Mutating a minibinder against a MerR regulator

The target is a DNA-binding transcriptional MerR regulator from Actinomycetes, possibly just one domain of it.

Target sequence: MAGHLQIGEVAERTGLSLRTIRYYGEVDLVSPSSRSEGGFRLYTEHDVERLQVVKRMKPLDFTLEEMREVLSVLDRLEAAGPADRADLLADLTRVRAEAEARRTRLRAKLDAAEAFLADLDRTLGA

Starting binder sequence: SELEARLKFLQDMLAYFEEELDELVRRKAPDDLDEEERAYADFLEFMILLHMEMIERVRARLAQ

A model of the two together, with the target as the first chain:
Amino acid sequence: MAGHLQIGEVAERTGLSLRTIRYYGEVDLVSPSSRSEGGFRLYTEHDVERLQVVKRMKPLDFTLEEMREVLSVLDRLEAAGPADRADLLADLTRVRAEAEARRTRLRAKLDAAEAFLADLDRTLGA
Amino acid sequence: SELEARLKFLQDMLAYFEEELDELVRRKAPDDLDEEERAYADFLEFMILLHMEMIERVRARLAQ
Repeated sequence: MAGHLQIGEVAERTGLSLRTIRYYGEVDLVSPSSRSEGGFRLYTEHDVERLQVVKRMKPLDFTLEEMREVLSVLDRLEAAGPADRADLLADLTRVRAEAEARRTRLRAKLDAAEAFLADLDRTLGA
Repeated sequence: SELEARLKFLQDMLAYFEEELDELVRRKAPDDLDEEERAYADFLEFMILLHMEMIERVRARLAQ
């Protein structure tokens, strides 16, 4: 069945655990698109893409609700006519600004970690 | 038939394991699970994948 994946393959493609994928369905963040005749959750390539977006936002400390809002904007943008597009792009610009702020905070933490490692190296005689 | 009874048994077992995992993640986000809960989730995930495979094999035989 082209374009439909069971949860095991979704996990392999995304690198997410089954528990994480099922959790995102339970909280209606990314729900399976359909079910097989046997009741198995089926995911499309679009569902995998949504899971990849979530996976990339999680390390930036976006909340569940913030991730839900971003997925909603992305979905609406795909379906938008010209009249709605400007507002949706403005929403994404705000998301980009928030992601930029979070990236800046992460860089500061990385810089601090690198400084500590350099201190240790000097102590160890490197 | 015997294959149909086996399919029913496997489906019941799968449903049990799926509900256990869903209940666990309903209570806590996966990142918040403690060591024992993570070990149980590991077991449940293995059992889910195993039973999905067994069900598919039985269904293939029934379709012949």

All structures here are computer models, and every effect on binding is predicted from them rather than measured.

What does Glu45→Gly, in the binder's second helix, do to the starting design? It is predicted to diminish binding sharply. Glu45 lies against the target's Leu18 and Arg19, forming a salt bridge with Arg19 and a hydrogen bond to its backbone. Glycine has no side chain to do this, and the design cannot be placed reliably on the target. The starting design remains the parent, meaning the best so far.

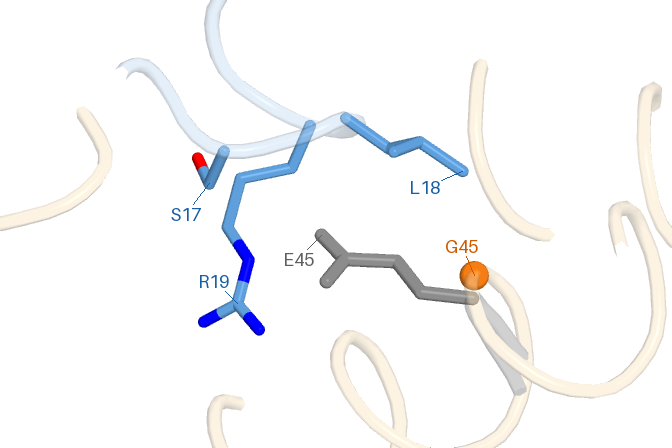
Glu45→Gly on the parent's pose near target Ser17, Leu18 and Arg19, with the old side chain gray, the new one orange and target residues blue. Here and below, any dashes link polar atoms that lie close in one sampled model; the text follows the consensus of the predictions, so the two can differ.

How does Glu18→Arg, in the first helix, fare? The modelled interface deteriorates badly. Glu18 rests against the target's Arg22 and pairs with its charge. Reversing that charge probably turns attraction into repulsion, and no convincing binding pose emerges.

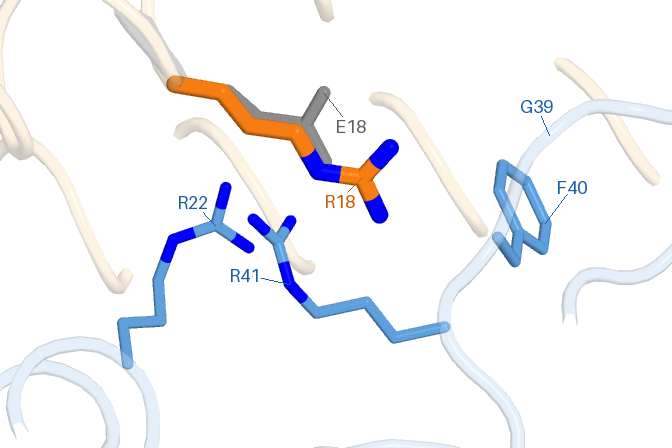
Glu18→Arg on the parent's pose, with target Arg22, Phe40 and Arg41.

What about Leu33→Phe, in the loop between the helices? The predicted effect is positive. Leucine only grazes the target's Arg19, whereas phenylalanine settles against it. A broad aromatic ring plausibly suits arginine's long chain and flat, charged tip. This design becomes the parent.

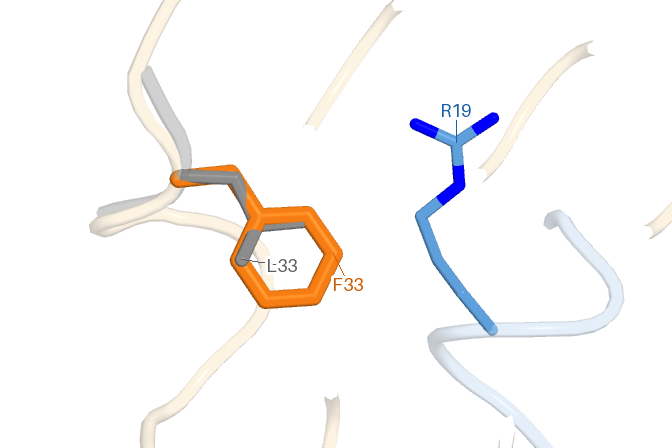
Leu33→Phe beside target Arg19.

What follows from Leu49→Gln in the second helix? Predicted binding falls steeply. Leu49 makes a hydrophobic contact with the target's Leu18. Glutamine is similar in size but polar, likely a poor partner for leucine, and the model finds no dependable pose.

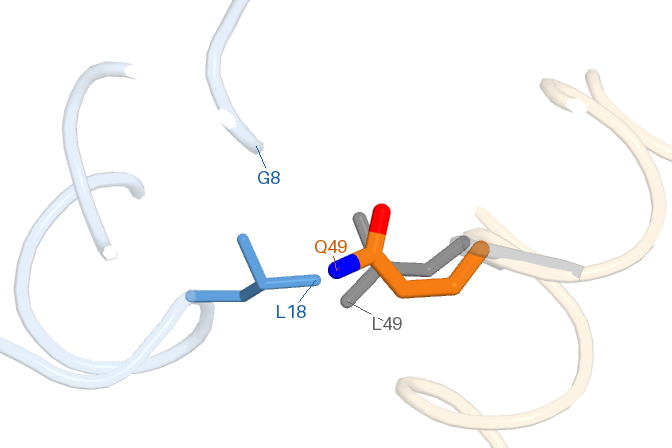
Leu49→Gln with target Gly8 and Leu18.

How does the binder respond to Glu45→Asn + Leu49→Asn? The predicted effect is strongly negative, and the binding pose becomes uncertain. Both original residues touch the target's Leu18. Asparagine removes the charge that pairs with target Arg19 at one position and the hydrophobic surface at the other. Either could be responsible.

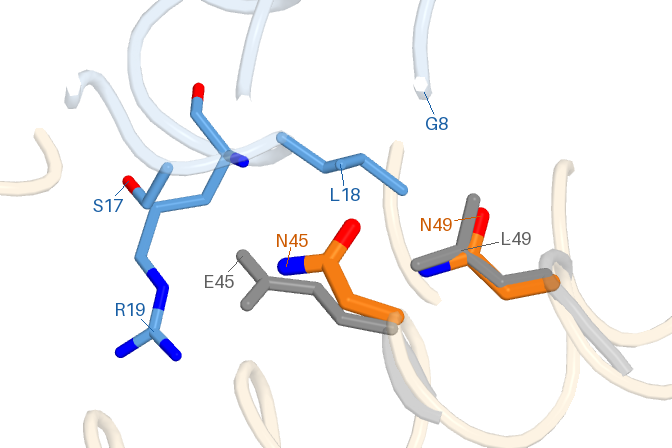
Glu45→Asn + Leu49→Asn on the parent's pose, with target Ser17, Leu18 and Arg19.

What happens with Leu49→Asp + Met52→Asp, a helical turn apart? The modelled interface deteriorates severely. In the parent, Leu49 covers the target's Leu18, and Met52 lies against its Gln6 and Ile7. Burying short, charged side chains on this largely hydrophobic patch would be costly, which may explain why no reliable pose remains. The two effects cannot be separated.

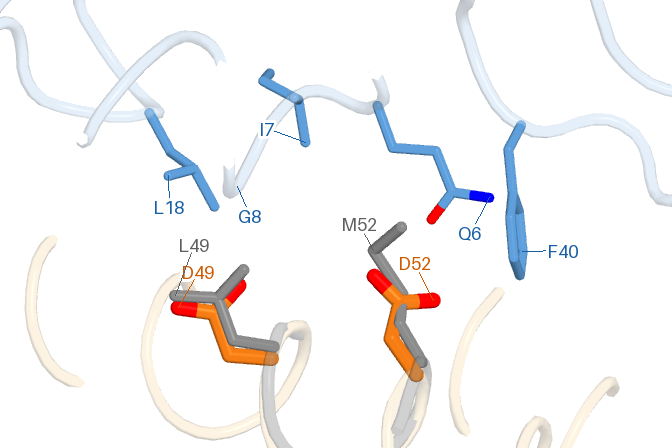
Leu49→Asp + Met52→Asp on the parent's pose, with target Gln6, Ile7, Leu18 and Phe40.

Does Arg38→Lys, early in the second helix, make a difference? Predicted binding is essentially unchanged. Both side chains are positive and only brush the target's Arg19, so little seems to be at stake. The parent keeps Arg38.

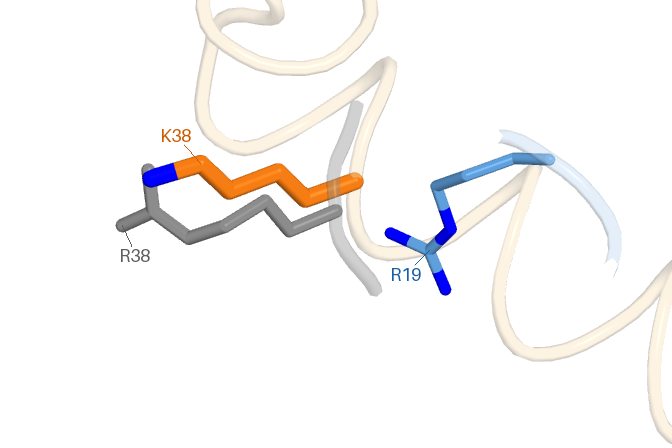
Arg38→Lys near target Arg19.

What comes of Glu2→Pro + Met13→Arg, both in the first helix? The pair is predicted to boost binding. Neither position touches the target consistently, before or after, so the contacts do not explain the gain, and neither mutation can be credited alone. Both join Phe33 in the new parent.

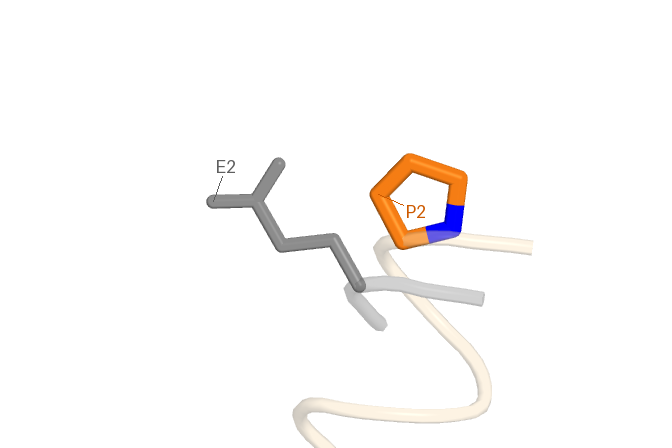
Glu2→Pro, with no target residue close enough to draw.

How does Glu45→Asp compare with this parent? It is predicted to diminish binding, though less drastically than the earlier changes here. Aspartate keeps the contact with the target's Leu18, the salt bridge to Arg19 and the hydrogen bond to its backbone, but no longer packs against Arg19. The charge seems to do much of the work, with glutamate's extra carbon completing the fit. Glu45 stays.

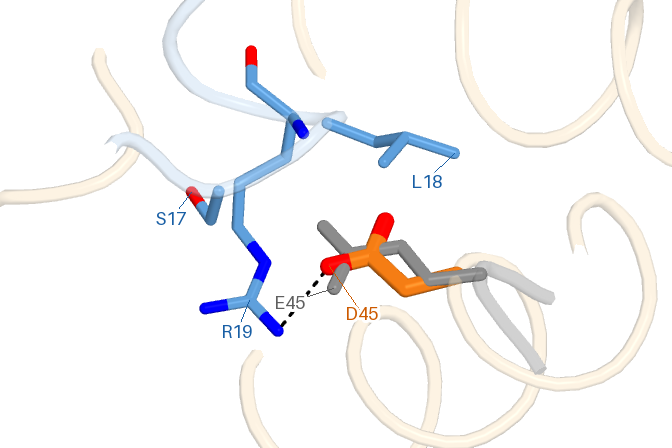
Glu45→Asp with target Ser17, Leu18 and Arg19.

What is the effect of Val58→Thr, late in the second helix? The predicted effect is neutral. The two side chains are similar in shape, and neither has a lasting contact with the target. The mutation is not kept.

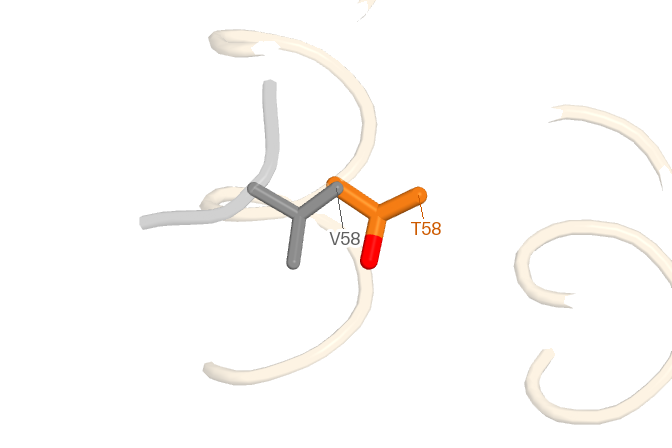
Val58→Thr, with no target residue nearby.

Where does Glu18→Asp + Asp31→Glu lead? The modelled interface holds about level. Asp18 gives up glutamate's packing against the target's Arg22, but keeps that salt bridge, hydrogen-bonds to Arg22 through a backbone atom and adds a salt bridge to Arg41. In the loop, Glu31 pairs with the target's Lys58 just as Asp31 does. Charge appears to matter more than length at these positions, although opposing effects could cancel. The parent is unchanged.

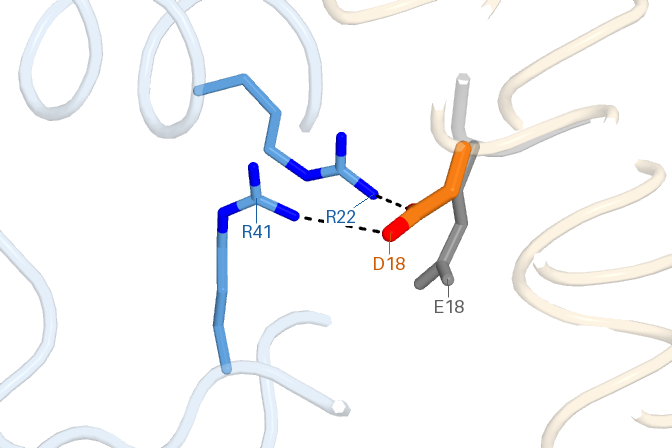
Glu18→Asp with target Arg22 and Arg41.

What does Pro30→Val do in the loop? It is predicted to diminish binding greatly. Pro30 nestles against the target's Arg19 and Tyr23. Valine is also hydrophobic, yet the design has no well-defined pose, suggesting that proline's ring shape or its hold on the backbone is important.

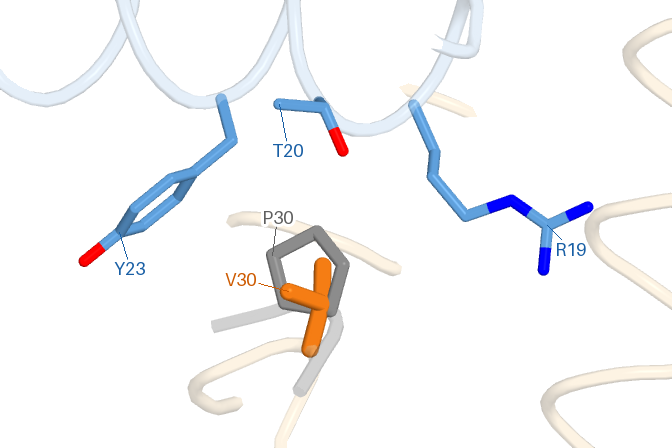
Pro30→Val on the parent's pose, with target Arg19, Thr20 and Tyr23.

How about Arg26→Lys, at the end of the first helix? Predicted binding hardly moves. Arginine lies against the target's Glu26 and forms a salt bridge with it, while lysine keeps only the packing. That bridge therefore seems to contribute little. Arg26 remains in the parent.

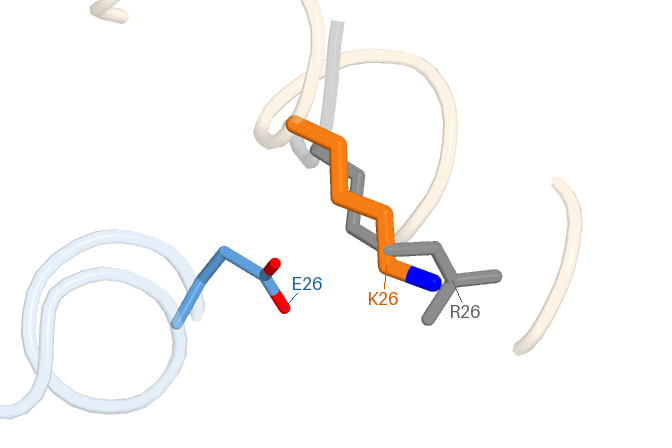
Arg26→Lys beside target Glu26.

What results from Leu14→Tyr in the first helix? The modelled interface improves. Both residues lie against Phe40, on a strand of the target, and an aromatic ring may be the better match for it. Other contacts shift too: the binder's Glu18 gains a salt bridge to target Arg41 and loses its packing on Arg22, while the binder's Ile48 leaves target Leu18. The gain may therefore extend beyond the ring itself. Tyr14 is carried forward.

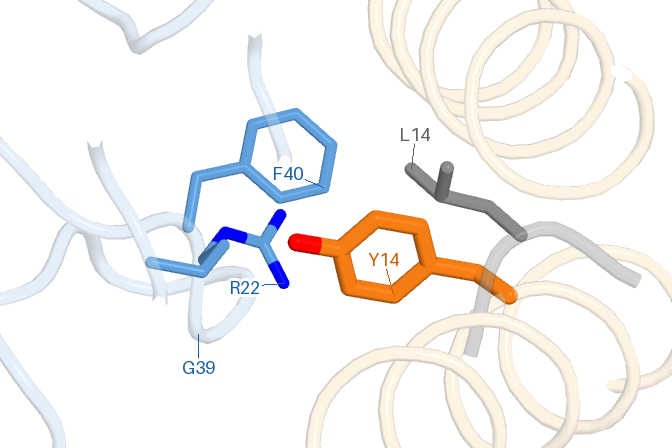
Leu14→Tyr with target Arg22, Gly39 and Phe40.

How does Val58→Thr behave with Tyr14 in place? Again the predicted effect is negligible. Position 58 still makes no regular contact with the target as either residue, and the parent keeps valine.

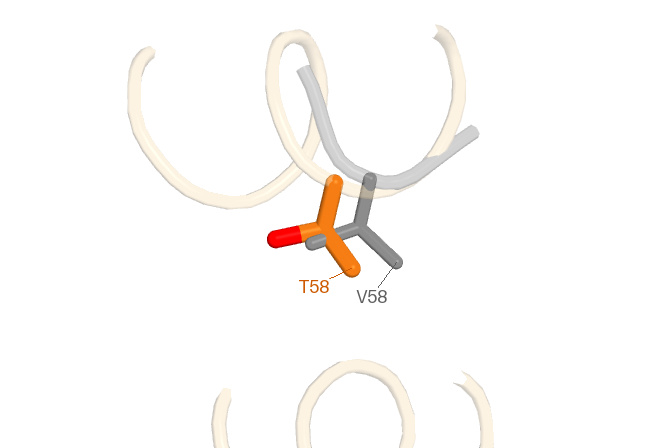
Val58→Thr, with no target residue in drawing range.

What is the outcome of Val25→Lys + Pro30→Trp, where the first helix meets the loop? The predicted effect is heavily negative, with no trustworthy pose. Val25 fits against the target's Arg19, Arg22 and Tyr23, and Pro30 shares Arg19 and Tyr23. Lysine would bring positive charge to the arginines, while tryptophan replaces a compact, rigid residue with a bulky one. Since Pro30→Val alone is so damaging, the lysine's share is unknown.

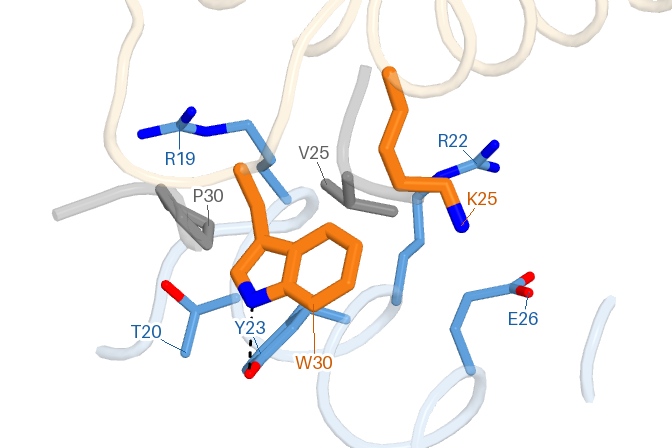
Val25→Lys + Pro30→Trp on the parent's pose, with target Arg19, Arg22 and Tyr23.

What does Glu45→Trp bring? The modelled interface deteriorates sharply, leaving the binder without a settled pose. Tryptophan cannot reproduce glutamate's salt bridge to the target's Arg19 or accept a hydrogen bond from its backbone in the same way, and it may crowd target Leu18. As with glycine, losing the acidic group is a likely cause.

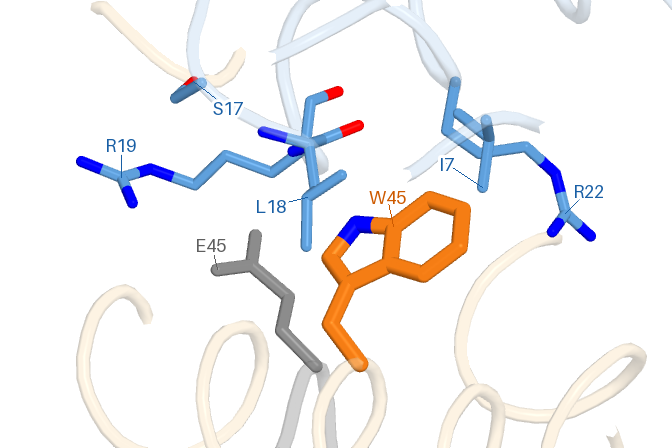
Glu45→Trp on the parent's pose, with target Leu18, Arg19 and Arg22.

The best design overall carries Glu2→Pro + Met13→Arg + Leu14→Tyr + Leu33→Phe. It is predicted to bind far better than the start, with a confidently modelled interface.

Final binder sequence: SPLEARLKFLQDRYAYFEEELDELVRRKAPDDFDEEERAYADFLEFMILLHMEMIERVRARLAQ

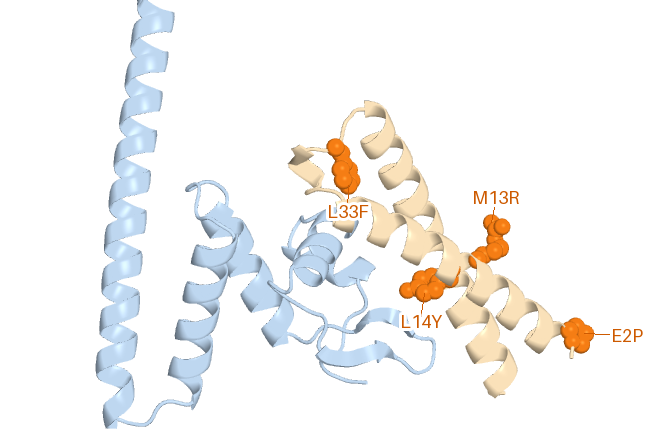
The final complex, with the target pale blue, the binder pale orange and the side chains that differ from the start as orange spheres.

The predictions favor a binder that meets this target's arginines with acidic groups and close packing. Target Arg19 is central, with the binder's Glu45 and Asp42 supplying charge and Leu21, Val25, Pro30, Phe33 and Ala41 surrounding it. Glutamate is preferred at position 45, proline at 30 and phenylalanine over leucine at 33. Target Arg22 and Arg41 pair with the binder's Glu18 and Asp22, and aspartate appears tolerable at 18.

The predictions also favor hydrophobic cover, with binder Leu49 on target Leu18, Met52 by target Ile7 and Phe40, and aromatic Tyr14 on Phe40. Conservative changes at binder positions 26, 31, 38 and 58 seem to matter little, and Pro2 and Arg13 help as a pair for reasons the contacts leave open. The changes to avoid are a positive charge at 18, a shorter or uncharged side chain at 45, a polar one at 49 and the loss of proline at 30.